Point mutations in a nanobody against a DUF302 domain-containing protein

The target is a DUF302 domain-containing protein from Actinomycetota: MEAIEKFVDGDIATVEPRVREELVKRGFGVLTEIDVAATLKAKIGVERNPLKILGACNPGFANRALEADPTVALMMPCNVVLSQEGNQVRISAVDPTMMMDSPGMKALADEAVELLRAAVSAV

The starting nanobody, numbered sequentially along the chain: QVQLVESGGALVQPGGSLRLSCAASGFISDGAVIRWYRQAPGKEREWVAGMDVKSGFPSYEDSVKGRFTISRDDARNTVYLQMNSLKPEDTAVYYCNVVSDGEYWGQGTQVTVSS

Computed backbone of the complex, before any changes:
């Protein structure tokens, strides 16, 4: 079981549009977003390197998964994390198959993982 | 269920412009992704442009960036592809695609760029 990960030169402001583009190309919209660095600064005064979480979702895959097993909602949407690390952005996503127990759900998750891996790789 | 109908395809000279329309019948949720594809004779269908419905974020294949613009009219439930500076290489059948509770395709509209 492997995490999806890639380092890309630049800052989050430049990299995020590329991530969103590759997601849209593969049928994934972004349903949620959390600017973690801004939130921690606002809430507790902590400074840190920029970190942003995008909740990516392909609604067709999500619908099929929920019809098969509603408990998969615990793993939705798929988080794509952008972390500023010096002059690079680390893009990472959780492999959804790592939480799947049934063979049918694993096959569906494998299809989604291939699309997510392709999106991250193409950034 | 969503039904999609493309229109606006035509024969046009190189350097010309066209606007394609994709009229949707049925509900398109905020979680949907709308895409344009094209297929030239003897080639595989390829992605051209897309839009995340919730954010309105547009994206484009590299060869069309700066020339094509995807947009949406919520009131008319219609998606557009504005195509400027058209080239012979843009000749193809253009398809509208929506990813929502399933994946839906229109029948396509022919764009021909020829002198």
């Amino acid at each position: 079981m492997e995490a999806i990960e890639k380092f890309v030169d630049g800052d989050i402001a430049t990299v995020e549009p590329r991530v969103r583009e590759e997601l849209v190309k593969r049928g994934f919209g972004v349903l949620t977003e959390i600017d973690v660095a801004a939130t921690l600064k606002a809430k507790i005064g902590v400074e840190r390197n920029p970190l942003k979480i995008l909740g990516a979702c392909n609604p067709g895959f999500a619908n099929r998964a929920l019809e098969a097993d509603p408990t998969v909602a615990l793993m939705m949407p798929c988080n794509v994390v952008l972390s500023q690390e010096g002059n690079q952005v680390r893009i990472s996503a959780v492999d959804p198959t790592m939480m799947m127990d049934s063979p049918g759900m694993k096959a569906l998750a494998d299809e989604a993982v291939e699309l997510l891996r392709a999106a991250v790789s193409a950034v | 269920q969503v039904q999609l109908v493309e229109s606006g395809g035509a024969l046009v000279q190189p350097g010309g412009s066209l606007r394609l329309s994709c009229a949707a019948s049925g509900f398109i949720s905020d979680g949907a992704v709308i895409r344009w594809y094209r297929q030239a004779p003897g080639k595989e269908r390829e992605w051209v442009a897309g839009m995340d419905v919730k954010s309105g974020f547009p994206s484009y294949e590299d060869s069309v960036k700066g020339r094509f613009t995807i947009s949406r009219d919520d009131a008319r439930n219609t998606v557009y592809l504005q195509m400027n500076s058209l080239k012979p290489e843009d000749t193809a059948v253009y398809y509208c695609n929506v990813v929502s509770d399933g994946e839906y395709w229109g029948q396509g509209t022919q764009v021909t760029v020829s002198s």

All structures and effects on binding here are predictions, and none has been measured.

Val33His + Phe57Gln ranks far lower than the start, with no reliable binding mode predicted. In the starting nanobody, CDR1's Val33 rests against the target's Val24, Gly27 and Phe28, while CDR2's Phe57 lies along helix residues Pro17, Arg20 and Glu21. Both mutations make a nonpolar contact polar, so either could be responsible.

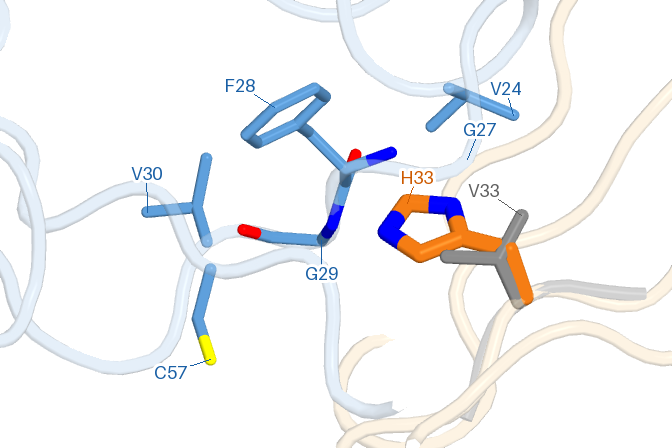
Val33His overlaid on the earlier pose near target Val24, Gly27 and Phe28, with the old side chain gray, the new one orange and target residues blue. Each close-up shows one of several predicted models, with close polar atoms joined by dashes; a bond that most other predictions lack is treated as absent in the text.

Ser100Ile ranks lower than the start. This CDR3 position keeps its backbone hydrogen bond to the backbone of target Gly60, and the branched, hydrophobic side chain finds no new partner.

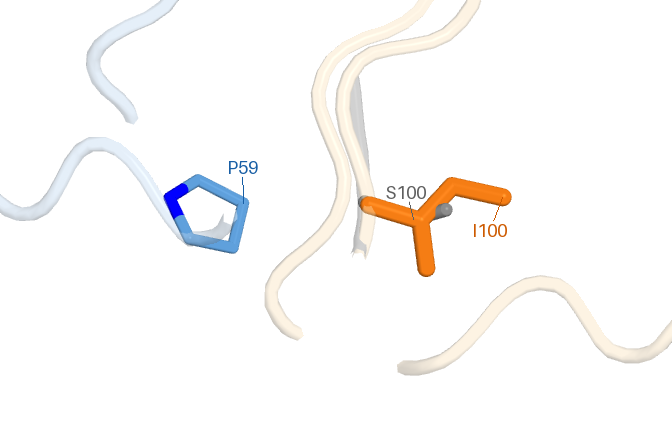
Ser100Ile near target Pro59.

Ser100Lys also ranks lower. The bond to target Gly60 again survives, so the contacts don't explain the drop, although a long cationic side chain may be a poor fit near the target's Arg64.

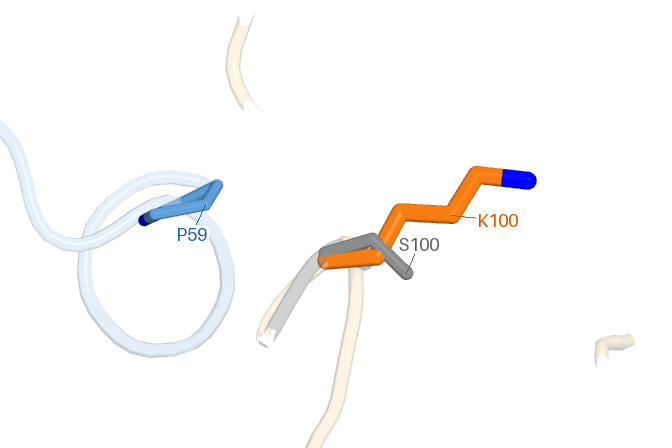
Ser100Lys near target Pro59.

With Ser100Asn, the ranking is about level with the start. The same backbone bond remains, and the comparison suggests that a compact, neutral, polar residue is easiest to accommodate here. Ser100 stays.

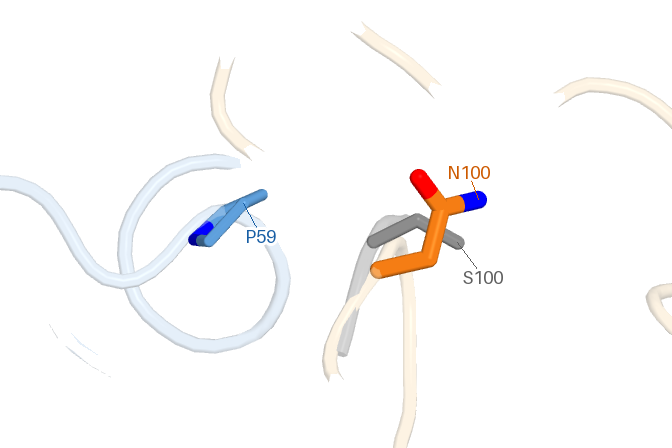
Ser100Asn near target Pro59.

Ser59Thr + Asp101Tyr likewise ranks about the same. In CDR2, threonine touches target Glu21 as serine did. Tyr101 trades a backbone hydrogen bond to target Asn63 for packing against Pro59 and Asn63. Elsewhere, the nanobody's Arg35 gains contact with target Val24, but its Lys65 loses a salt bridge to Glu21. These changes may cancel, and neither mutation is kept.

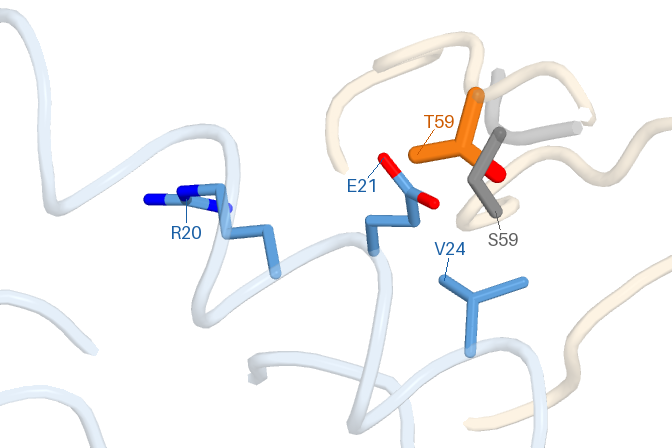
Ser59Thr beside target Arg20, Glu21 and Val24.

Gly102Tyr ranks higher and becomes the best design so far. The CDR3 glycine only grazed target Gly60, whereas tyrosine reaches, lightly, to Asn63 and Glu67. The nanobody's Tyr60 also gains a backbone hydrogen bond to target Glu21, and its Asp62 no longer sits close to that like charge. The benefit may therefore come partly from a small shift in the whole pose.

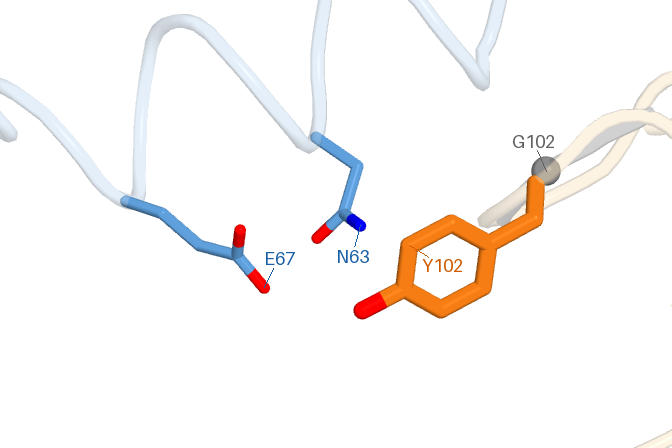
Gly102Tyr near target Asn63 and Glu67.

Added to that design, Gly31Asp + Ser59Asp ranks far lower and yields no trustworthy complex. Gly31 in CDR1 was just within reach of target Leu31 and Pro59, and Ser59 lay against Glu21 and Val24. One carboxylate would now face a nonpolar patch and the other a glutamate, both plausible penalties.

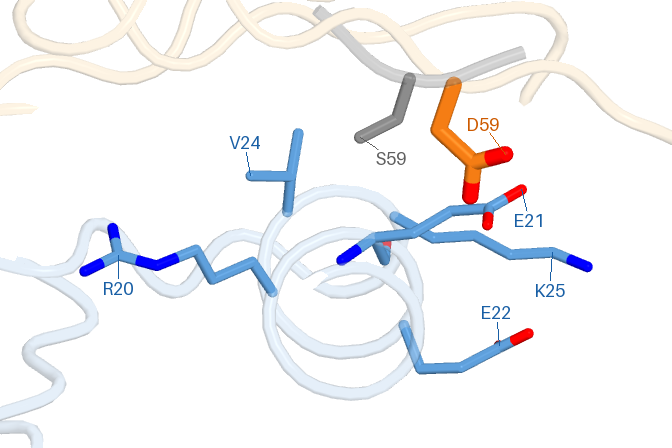
Ser59Asp among target Arg20, Glu21, Val24 and Lys25.

Asp52Thr + Asp101Tyr falls far lower too, without a dependable pose. Asp52 in CDR2 had fitted against target Gly29 and hydrogen bonded to the backbone of Val30, at the edge of a strand. Since Tyr101, which replaces the residue bonded to target Asn63, was tolerated in an earlier mutant, losing Asp52 is the likelier cause.

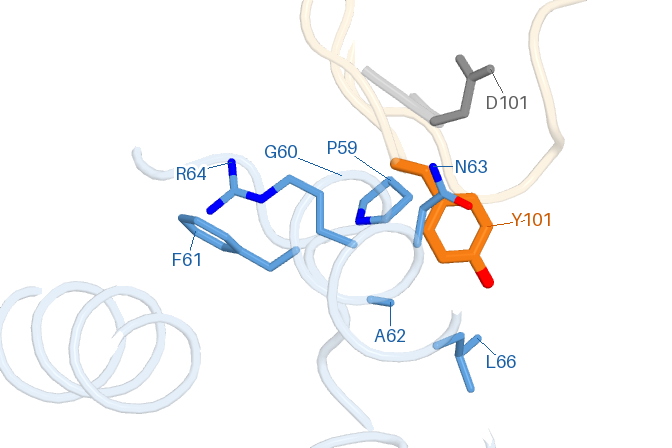
Asp101Tyr overlaid on the earlier pose near target Pro59, Gly60, Asn63 and Arg64.

Arg35Asn + Val99Leu leaves the ranking essentially unchanged and is not carried forward. The shorter Asn35 loses arginine's hydrogen bond to the backbone of target Lys25, while Leu99 in CDR3 adds target Gly27 to valine's contact with Pro59. Better packing may offset the lost bond, though the pair doesn't separate the two effects.

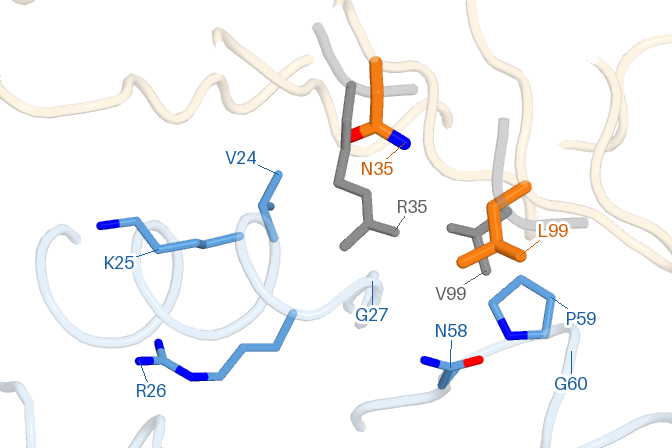
Val99Leu + Arg35Asn near target Lys25, Gly27 and Pro59.

Ser100Thr + Tyr102Trp ranks lower than the best design so far. Thr100 retains the bond to target Gly60, but Trp102 makes no lasting contact where tyrosine reached Asn63 and Glu67. The nanobody's Tyr60 loses its bond to target Glu21, and Asp62 returns near that charge. This undoes the changes that came with Tyr102, although threonine, branched like isoleucine, may share the blame.

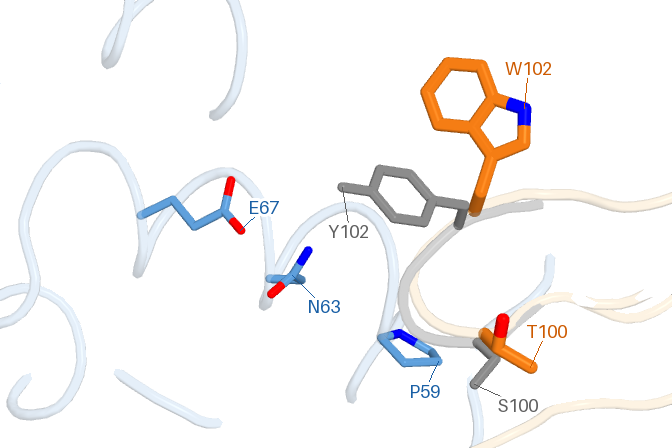
Ser100Thr + Tyr102Trp near target Pro59, Asn63 and Glu67.

Gly31Ile + Val33Ile ranks higher, and both mutations join Tyr102 in the best design so far. Ile31 settles onto target Leu31 and Pro59, which glycine hardly reached. Ile33 keeps valine's contacts with target Val24, Gly27 and Phe28 and extends to Gly29 and Pro59. Covering more of this nonpolar surface probably explains the pair's gain, which comes even though the nanobody's Asp52 loses its hydrogen bond to Val30.

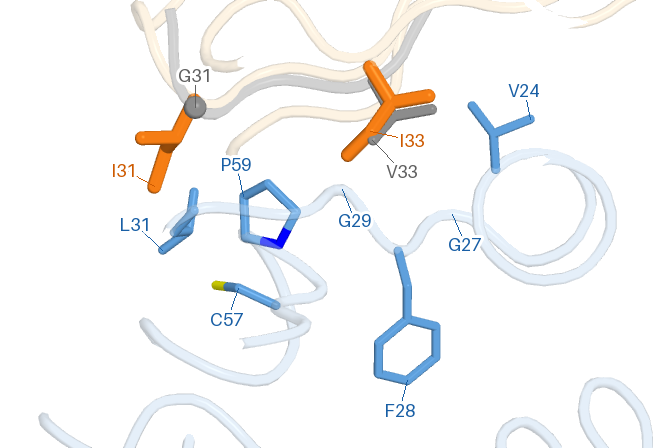
Val33Ile + Gly31Ile beside target Val24, Gly27, Phe28, Leu31 and Pro59.

Ile31Pro + Ser59Ile ranks far lower, and its placement on the target becomes uncertain. Proline removes the isoleucine that covered target Leu31 and Pro59, and may distort CDR1. Ile59 puts a larger, wholly nonpolar group where serine met target Glu21. Either could disrupt the fit.

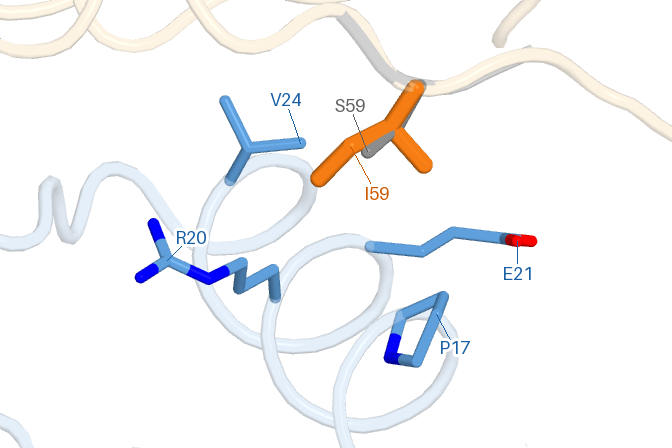
Ser59Ile overlaid on the earlier pose near target Arg20, Glu21 and Val24.

Ser55Thr + Val99Ile ranks higher and is carried forward. Thr55 in CDR2 only brushes target Arg20 and Val30, as serine did. Ile99 spans target Gly27 and Pro59, where valine in the preceding design met just Gly27. The nanobody's Asp52 regains its bond to Val30, and Ser59 bonds to the backbone of Glu21, although Ile33 gives up Gly29 and Pro59. Ile99 makes the more visible change, but neither mutation is tested alone.

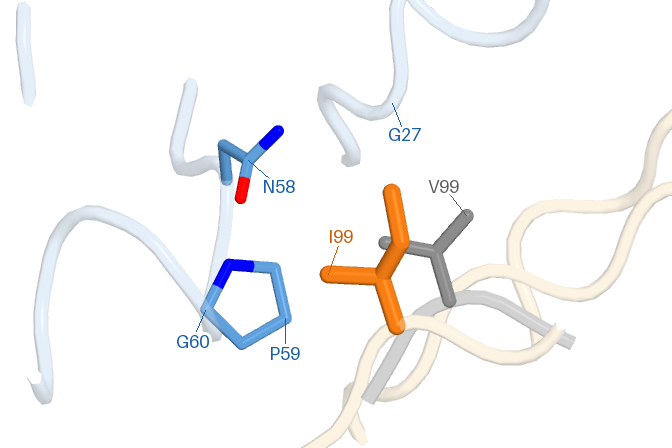
Val99Ile beside target Gly27, Asn58, Pro59 and Gly60.

Asp52Ile + Asp101Tyr ranks far lower than this new best, with no convincing docked arrangement. Isoleucine's side chain cannot hydrogen bond to target Val30 and, like threonine's, branches close to the backbone, perhaps crowding Gly29. Suspicion again falls on position 52, though both of its replacements come with Tyr101.

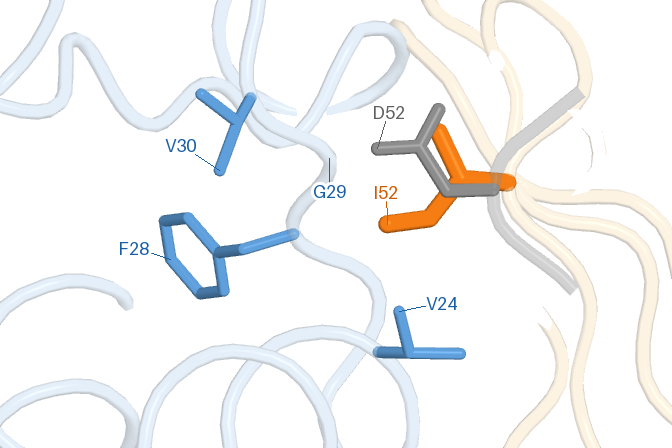
Asp52Ile overlaid on the earlier pose near target Phe28, Gly29 and Val30.

Arg35Val + Asp101Glu comes out lower. Val35 loses the bond to target Lys25, although the framework's Trp47 picks one up. Glu101 touches target Asn63 without the former backbone hydrogen bond. Ile99 also leaves target Gly27 and Pro59, and Tyr102 loses a hydrogen bond it has by now formed with Glu67, suggesting that CDR3 sits less snugly.

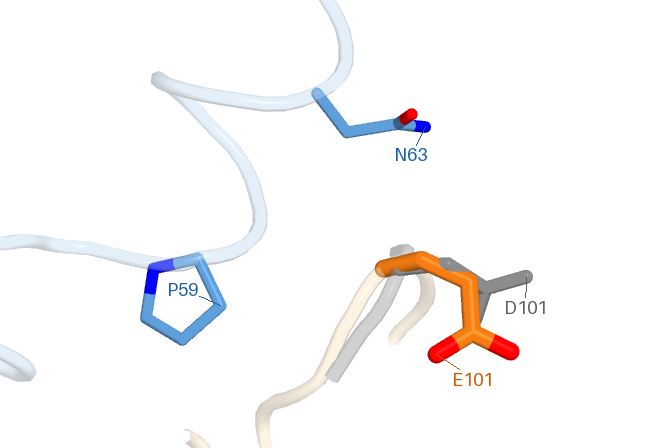
Asp101Glu near target Pro59 and Asn63.

Thr55Gln + Ile99Lys ranks far lower, and the prediction finds no secure way to dock it. Thr55 had only marginal contact with target Arg20 and Val30, while Ile99 covered Gly27 and Pro59. A charge on that nonpolar patch seems the likelier problem, since valine, leucine and isoleucine are all accommodated there.

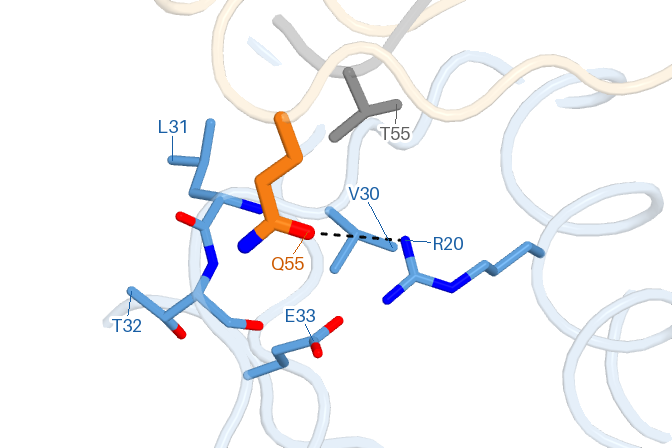
Thr55Gln near target Arg20, Val30 and Leu31.

Ser59Tyr + Ser100Tyr ranks far lower as well. Tyr59 touches target Arg20 in addition to Glu21 and Val24, but loses the hydrogen bond to Glu21's backbone. Tyr100 merely keeps the bond to Gly60. The nanobody's Asp52, Lys54 and Phe57 lose their packing with target Gly29, Leu31 and Pro17 respectively, as though the added bulk pries CDR2 away.

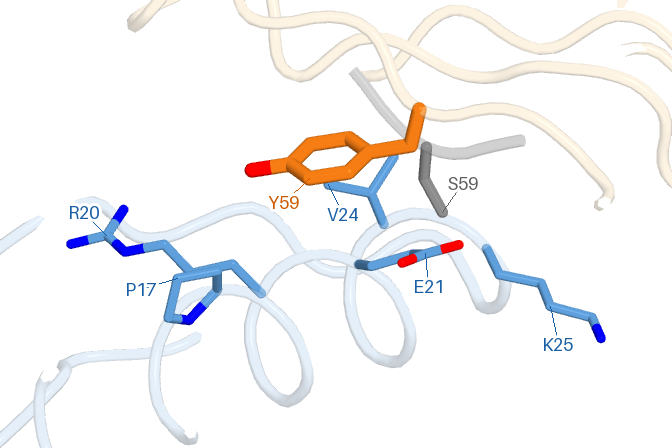
Ser59Tyr among target Pro17, Arg20, Glu21 and Val24.

The best design overall carries Gly31Ile + Val33Ile + Ser55Thr + Val99Ile + Gly102Tyr. It ranks far higher than the start and has a confidently predicted interface.

Its sequence is: QVQLVESGGALVQPGGSLRLSCAASGFISDIAIIRWYRQAPGKEREWVAGMDVKTGFPSYEDSVKGRFTISRDDARNTVYLQMNSLKPEDTAVYYCNVISDYEYWGQGTQVTVSS

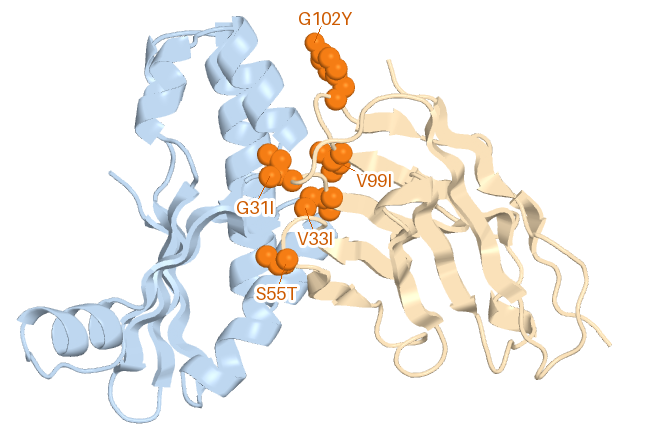
The final complex, with the target pale blue, the nanobody pale orange and side chains that differ from the start as orange spheres.

For this target, the predictions favor aliphatic side chains at nanobody positions 31, 33 and 99, where isoleucines together cover target Gly27, Phe28, Leu31 and Pro59. They also favor tyrosine at 102, which ends up against target Arg64 and hydrogen bonded to Glu67.

Around that core, the favored design keeps Asp52 at the target's Gly29 and Val30, Lys54 against Leu31, and aromatic Phe57 along the Pro17 to Glu21 helix. Arg35 and Trp47 meet target Lys25, Lys65 pairs with Glu21, and the backbones of positions 100 and 101 bond to Gly60 and Asn63. Small polar residues look best at nanobody positions 59 (serine or threonine) and 100 (serine or asparagine).

The predictions disfavor isoleucine or lysine at 100. On the less certain evidence of paired mutations, they also argue against charged or polar residues on the nonpolar patch, proline at 31, branched replacements for Asp52, loss of Phe57, tryptophan at 102, and acidic or bulky residues at 59, facing the target's Glu21.